Student: The target is an integral membrane protein from Kineococcus radiotolerans. Its site spans a helix, the following loop and the end of the sequence shown.

The target reads: MEPIHLARILALVNTALDGLVVGLGQRTYDLPGRGRRLAAQCGVAFAAGAVMAAADAVWDAATRDRTAPVDPDVIPAHESSLAIGHLVLSTACLPVWWFGRGLPERMRRGGNPRPNRTLALPLGLAYAAGAAPLWWAHARRRTDALTP

The starting antibody Fv, numbered sequentially along each chain, reads: VH: EVKLHQSGAELVNPGASVKISCKAPGYSSTSKYTEWVKQRPGHGLEWIGEIYTKFGLTNYNEKFKDKATFTADTSSNTAYMQLSSLTSDDSAVYYCAKAPNYYWGQGTTVTVSS VL: DIELTQSPSSMYASLGERVTITCKASQDIDNFLNWFQQKPGKSPKTLIYHASKLLDGVPSRFSGSGSGQDYSLIISSLEFEDMGIYYCLQNNERPLTFGGGTKLELK

Predicted complex (target, then binder):
């Protein structure tokens, strides 16, 4: 398999994980009790982290002899760019979340017994749409960092 | 220069086991595989196998799968190779190396007394 | 398993001479070939990776060439410190395999 094709498959997986974390995380606010909510949020984070770690292991195995010699104490630029992109995306989402924080309660008063379940898919998809360009650019850049 | 530090020479009896360590100073996420190589005079170089230190995933040369066992401690950046049921054929210099850069350790001489 | 055949098994060369060592693989290894030097009593030192890429700190008189099954290590002008044994290593597939070595001695 060409490395770019594998990188793009992994980018789609990680984009979907970004959306799922946001969507499932939103859904946890319909759970009764702080304890169940926290446990569910931790479970979502752990599961997403495990899948992302497995995706990294797949990439490492497929490219183990193709990485260029680099300084072992330097983080690759494409990893730093991905992290900065996620920080920017998350920061851009803060106003939406702040001004929308009362929406679940208004939906509850309007008769919706599970407003966070209703919001989960739209918010997850919106976040995934914002994250998709980051992961797609990352896929190309990590492939470009391999020896030709 | 990045160099791997291996444990010291071993003189052991036949049938015993030995555990060789391989420590990377400071660590990069760019090289996660440790390769193990055997060198005997007159027999050249033989690849024993490798370990992906992040998850402890191993891949053994079929020739050595009943002889060598790899482990790793990611917190100390140290990989280990245990050689079991030693015979005179196991007397050799053993090297570790990090793919893909192939930075080599200084070697560990194992001598099996007869 | 991929067999690597190095030629010559040993050679003598004069200072300043151009030296060529060859490594032939039993199948196409797609430039996944490395060259390293080992001096007596010392650990190996990698010179070339991916057939032609020079590792940092390796003198520019070393170069690698080739493709497919046929690869060469070239020392453009031999120096005294270049004495030792040179090995090729293929990393196209597992198990990793090594050439038999080429001993380079001063004439």
């Amino acid at each position: 398999m060409e490395p770019i094709h594998l990188a793009r498959i992994l980018a789609l997986v990680n984009t979907a994980l970004d959306g799922l974390v946001v969507g499932l995380g939103q859904r946890t606010y319909d759970l009764p009790g702080r304890g169940r909510r926290l446990a569910a949020q931790c479970g979502v984070a752990f599961a997403a982290g495990a899948v992302m770690a497995a995706a990294d292991a797949v990439w490492d195995a497929a490219t183990r002899d193709r990485t260029a010699p680099v300084d072992p104490d330097v983080i690759p630029a494409h990893e730093s760019s991905l992290a900065i992109g996620h920080l920017v995306l998350s920061t851009a989402c803060l106003p939406v979340w702040w001004f929308g924080r009362g929406l679940p309660e208004r939906m509850r008063r309007g008769g919706n017994p599970r407003p966070n379940r209703t919001l989960a898919l739209p918010l997850g998809l919106a976040y995934a749409a914002g994250a998709a360009p980051l992961w797609w650019a990352h896929a190309r850049r990590r492939t470009d960092a391999l020896t030709p | 220069e990045v160099k791997l530090h291996q444990s010291g020479a071993e003189l052991v009896n036949p049938g015993a086991s030995v555990k060789i360590s391989c420590k990377a100073p400071g660590y990069s996420s760019t090289s996660k595989y440790t390769e193990w190589v055997k060198q005997r005079p007159g027999h050249g170089l033989e690849w024993i196998g490798e370990i992906y230190t992040k998850f402890g995933l191993t891949n053994y040369n079929e020739k050595f799968k009943d002889k060598a066992t790899f482990t790793a401690d990611t917190s100390s950046n140290t990989a280990y190779m245990q050689l079991s049921s030693l015979t005179s054929d196991d007397s050799a210099v053993y090297y570790c190396a990090k793919a893909p850069n192939y930075y080599w350790g200084q070697g560990t001489t194992v001598t099996v007394s007869s | 398993d991929i067999e690597l055949t190095q030629s010559p098994s040993s050679m003598y060369a004069s200072l300043g001479e151009r030296v060529t060592i060859t490594c032939k693989a039993s199948q196409d290894i797609d430039n996944f070939l490395n060259w390293f030097q080992q001096k007596p009593g010392k650990s190996p030192k990698t010179l070339i990776y991916h057939a032609s890429k020079l590792l940092d700190g390796v003198p520019s008189r070393f170069s690698g060439s080739g493709s497919g099954q046929d690869y060469s290590l070239i020392i453009s002008s031999l120096e005294f410190e270049d004495m030792g044994i040179y090995y090729c290593l293929q990393n196209n597939e597992r198990p990793l395999t090594f050439g038999g070595g080429t001993k380079l001695e001063l004439k």

How should I take the results?

Tutor: Every structure and binding effect here is predicted by computation, and none is measured at the bench. Antibody residues are marked heavy or light, and each variant is compared with the working design, the best so far.

Student: Take heavy S28I with light R94L. The serine touches target P72, while the arginine lies against target R64 and forms a salt bridge with D65.

Tutor: Predicted affinity is lower, and no reliable pose emerges. Leucine removes a positive charge near target R64 but cannot pair with D65. That may be a poor trade, though neither substitution is isolated.

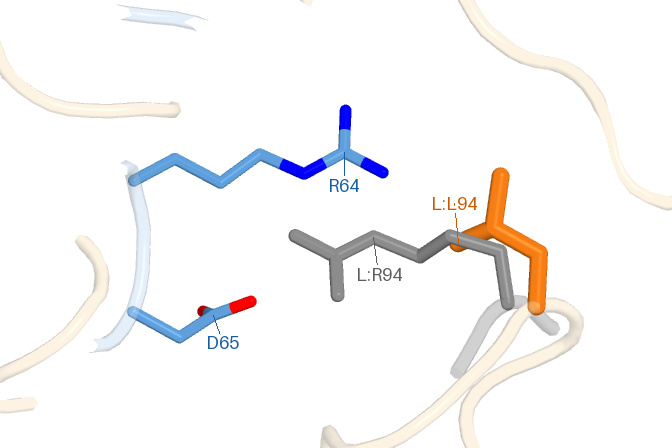
Light R94L laid onto the earlier pose, with the old side chain gray, the new one orange, and target R64 and D65 blue. Here and below, any dashes link polar atoms that lie close in one sampled model; the description keeps to bonds found in a majority of the models.

Student: What about light Y49V? This framework tyrosine rests on target P69.

Tutor: Computed binding goes down, with the antibody's placement uncertain. Aromatic rings stack well on proline, and valine is probably too short to do that job.

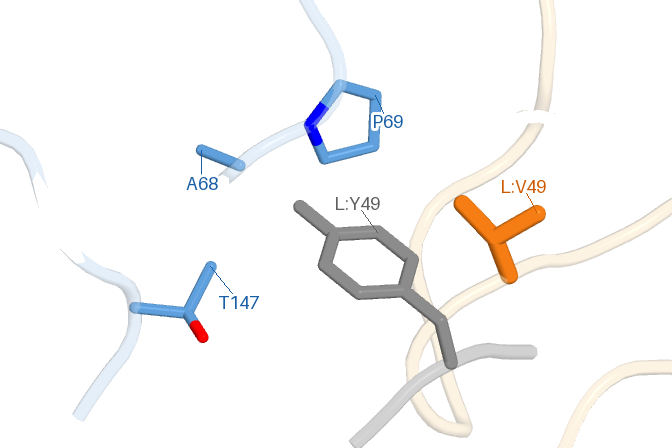
Light Y49V beside target A68, P69 and T147.

Student: And light N91D, in CDR-L3, where asparagine hydrogen-bonds to target D65?

Tutor: It is inferior by the score. There is no dependable structure, but replacing a hydrogen-bond donor with a negative charge plausibly repels target D65.

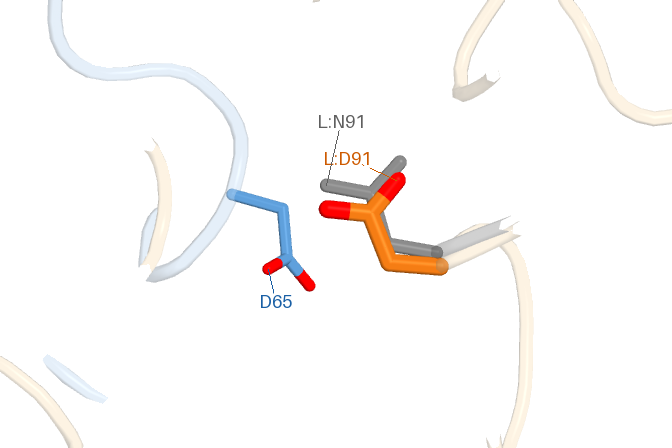
Light N91D laid onto the earlier pose, with target D65.

Student: Light R94K changes the CDR-L3 arginine that contacts target R64 and D65. What happens?

Tutor: The variant has lower predicted affinity, and its pose is unresolved. Lysine keeps the charge, so arginine's reach or its flat, hydrogen-bonding tip may matter too.

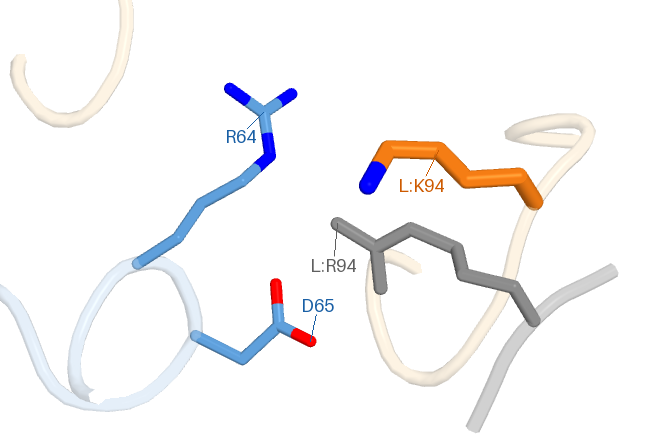
Light R94K near target R64 and D65.

Student: How about heavy S28Y with heavy K54F? The CDR-H1 serine touches target P72, and the CDR-H2 lysine only grazes target D56.

Tutor: Computed binding goes up sharply, and this becomes the working design. Heavy Y28 stays on target P72, while heavy F54 settles against target A53. Heavy F55 gains target A54, heavy Y102 meets target P69, and heavy Y103 hydrogen-bonds to the backbone of target V70. Heavy P100 and N101 lose their contacts. The new rings likely suit these nonpolar proline and alanine surfaces, but the credit cannot be divided between them.

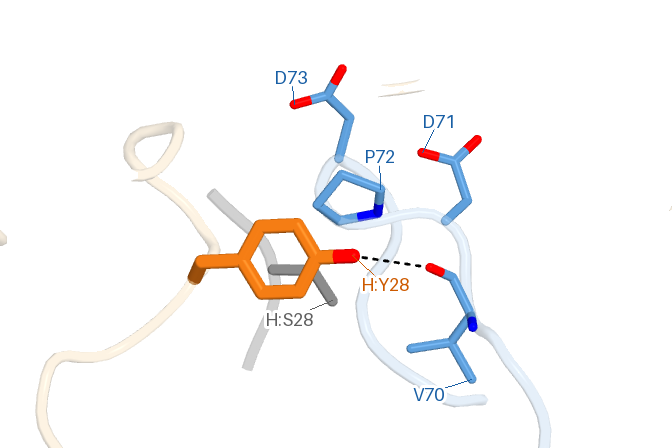
Heavy S28Y beside target V70, D71, P72 and D73.

Student: With those two in place, consider heavy E50D. This CDR-H2 glutamate forms a salt bridge with target R64.

Tutor: Predicted affinity is much lower. Aspartate still pairs with target R64, and heavy E35 joins it. However, light R94 loses its bridge to target D65, and heavy Y103 its backbone hydrogen bond. Perhaps the shorter acid reaches its partner only by disturbing the surrounding network.

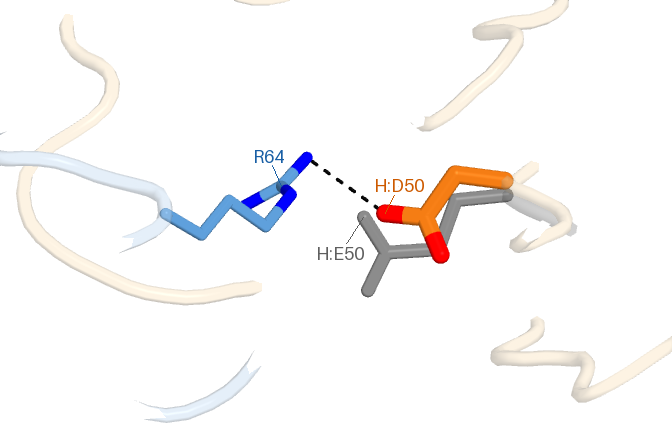
Heavy E50D with target R64.

Student: What does light F32L do? That CDR-L1 ring lies against target D65 and R66.

Tutor: Computed binding is about level, so the working design keeps phenylalanine. Leucine touches only target D65, but light D30 gains a salt bridge with target R66, and heavy Y28 reaches target I75 and P76. The gains may offset the loss.

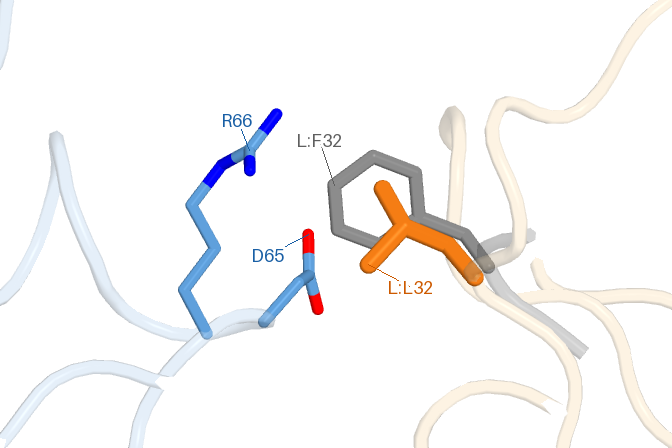
Light F32L next to target D65 and R66.

Student: Suppose light N91D is made in this working design, where the asparagine simply rests against target D65.

Tutor: It is far inferior by the score, with no trustworthy pose. The same direction in both backgrounds supports the idea that target D65 disfavors an acidic neighbor.

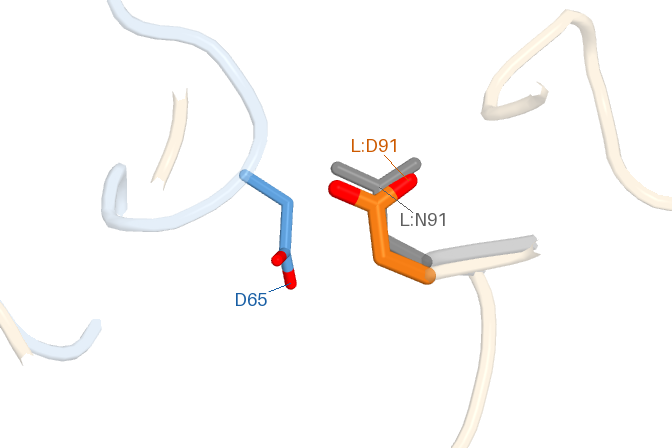
Light N91D superimposed on the working design's pose, with target D65.

Student: And heavy A99R with light Y49W? The CDR-H3 alanine just brushes target R64, and the tyrosine covers target A68, P69 and T147.

Tutor: Computed binding goes down steeply, and the complex cannot be placed with confidence. Arginine might repel target R64, or tryptophan might crowd the loop. Either substitution could be responsible.

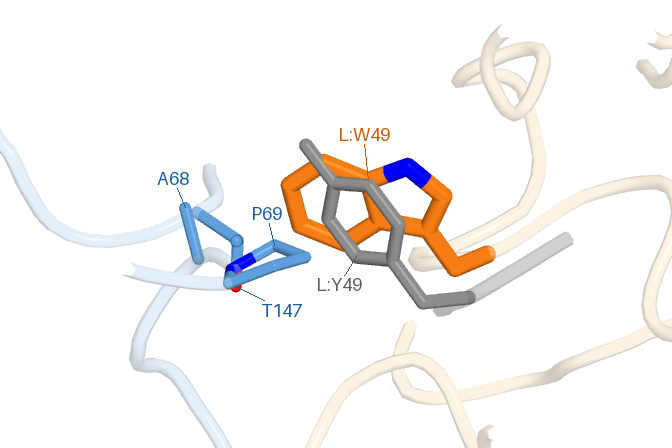
Light Y49W among target A68, P69 and T147.

Student: Heavy N101M alters a CDR-H3 residue that now has no consistent target contact. How does it fare?

Tutor: Predicted affinity is higher, and the substitution joins the working design. Methionine makes no lasting contact either. Nearby, heavy A99 now meets target R64, heavy P100 regains target D65, and heavy Y102 takes over target A68 from light Y49. No direct contact explains the gain, though methionine may help its loop sit more snugly.

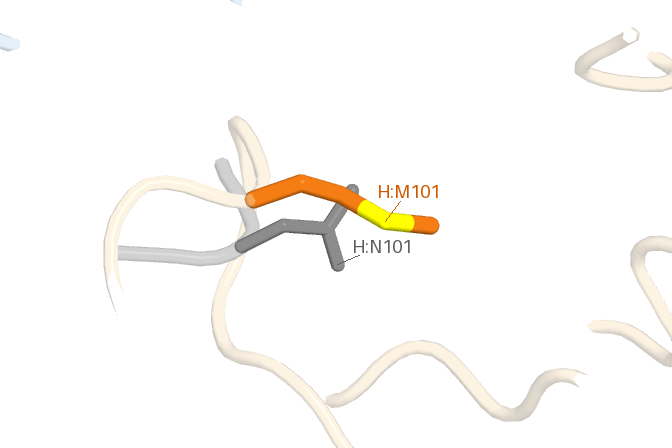
Heavy N101M, with no target residue close enough to draw.

Student: What about heavy K32E with heavy A99Y? The CDR-H1 lysine forms a salt bridge with target D60, and the alanine touches target R64.

Tutor: By the score, this variant is far inferior, and its binding mode is unclear. Glutamate would face another acid, while tyrosine may not fit where alanine does. Their effects cannot be separated.

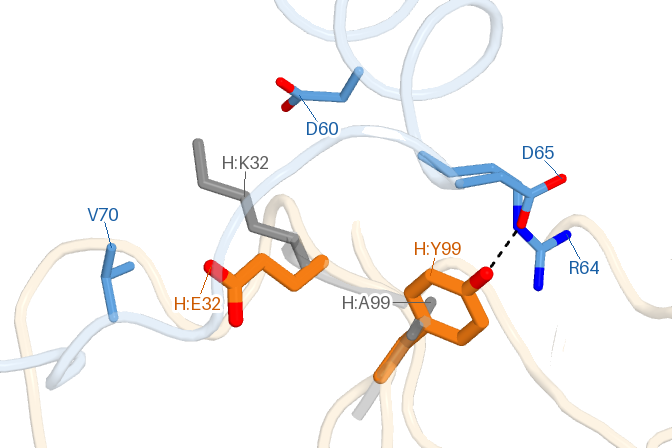
Heavy A99Y and K32E with target D60, R64, D65 and V70.

Student: Now take heavy Y28S with light R94L. The tyrosine currently sits on target I75, and the arginine still contacts target R64 and pairs with D65.

Tutor: Predicted affinity is far lower. Heavy S28 makes a backbone-to-backbone hydrogen bond with target P72, and light L94 hardly reaches target R64. Heavy E35 gains a bridge to that arginine, but heavy V2, K32 and A99 lose their links to target P72, D60 and R64, respectively. Giving up the ring and the charge pair could each contribute.

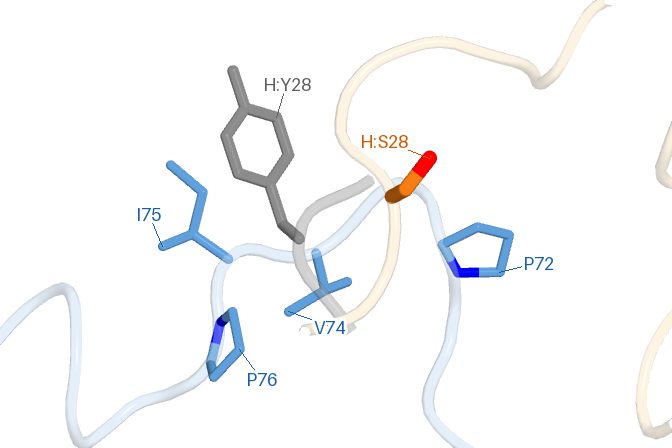
Heavy Y28S near target P72, V74, I75 and P76.

Student: And heavy Y33W? This CDR-H1 tyrosine lies across target D60, A61 and R64.

Tutor: Computed binding goes down a long way. Tryptophan keeps target A61 and R64 but loses D60. Heavy A99 also leaves target R64, although light H50 gains target T147. The larger ring probably fits this part of the helix less well.

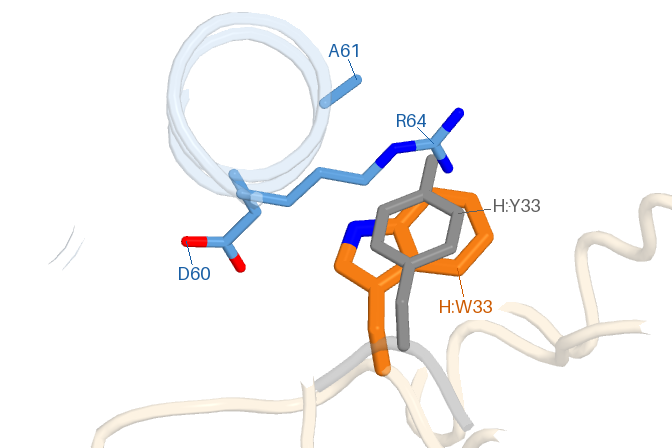
Heavy Y33W against target D60, A61 and R64.

Student: How does heavy Y52R do with light R94L? The CDR-H2 tyrosine touches target A57 and hydrogen-bonds to D60, while the arginine bridges to target D65.

Tutor: It is greatly inferior by the score, and no convincing pose is found. A new arginine could in principle pair with target D60, but may replace the ring poorly. Every variant containing light R94L does worse, though that substitution never appears alone.

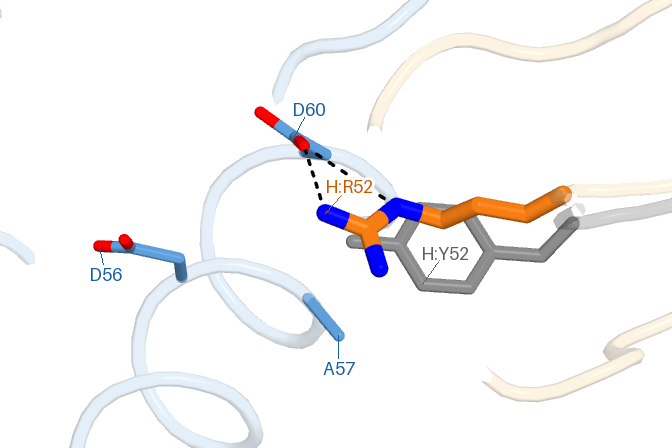
Heavy Y52R beside target D56, A57 and D60.

Student: Which design comes out best overall?

Tutor: The one carrying heavy S28Y, K54F and N101M. Its predicted affinity is far higher than the starting design's, and its interface is modelled with moderate confidence.

Its sequence is: VH: EVKLHQSGAELVNPGASVKISCKAPGYYSTSKYTEWVKQRPGHGLEWIGEIYTFFGLTNYNEKFKDKATFTADTSSNTAYMQLSSLTSDDSAVYYCAKAPMYYWGQGTTVTVSS VL: DIELTQSPSSMYASLGERVTITCKASQDIDNFLNWFQQKPGKSPKTLIYHASKLLDGVPSRFSGSGSGQDYSLIISSLEFEDMGIYYCLQNNERPLTFGGGTKLELK

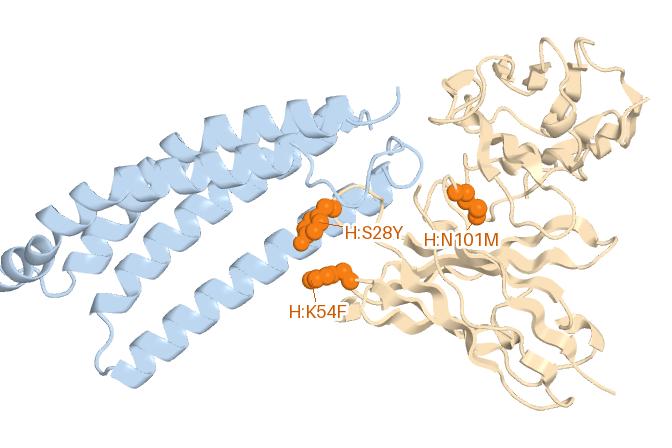
The whole final complex, with the target pale blue, the antibody pale orange and side chains that differ from the start as orange spheres.

Student: So what does this target want from a binder?

Tutor: The predictions favor matched charges at the center: lysine at heavy 32 for target D60, glutamate at heavy 50 for target R64, and arginine at light 94 for target D65, with neutral asparagine at light 91.

Around that center they favor rings. Heavy Y33, Y52, F54 and F55 cover the target helix, heavy Y28 meets the loop around target P72 and I75, and heavy Y102 and light Y49 hold target P69. Methionine at heavy 101 seems to help indirectly, and light 32 accepts phenylalanine or leucine.

They argue against an acid at light 91, valine at light 49 and, less certainly, bulk at heavy 99. Even heavy E50D, heavy Y33W and light R94K lower predicted affinity, so side-chain length and shape appear to matter along with chemical class.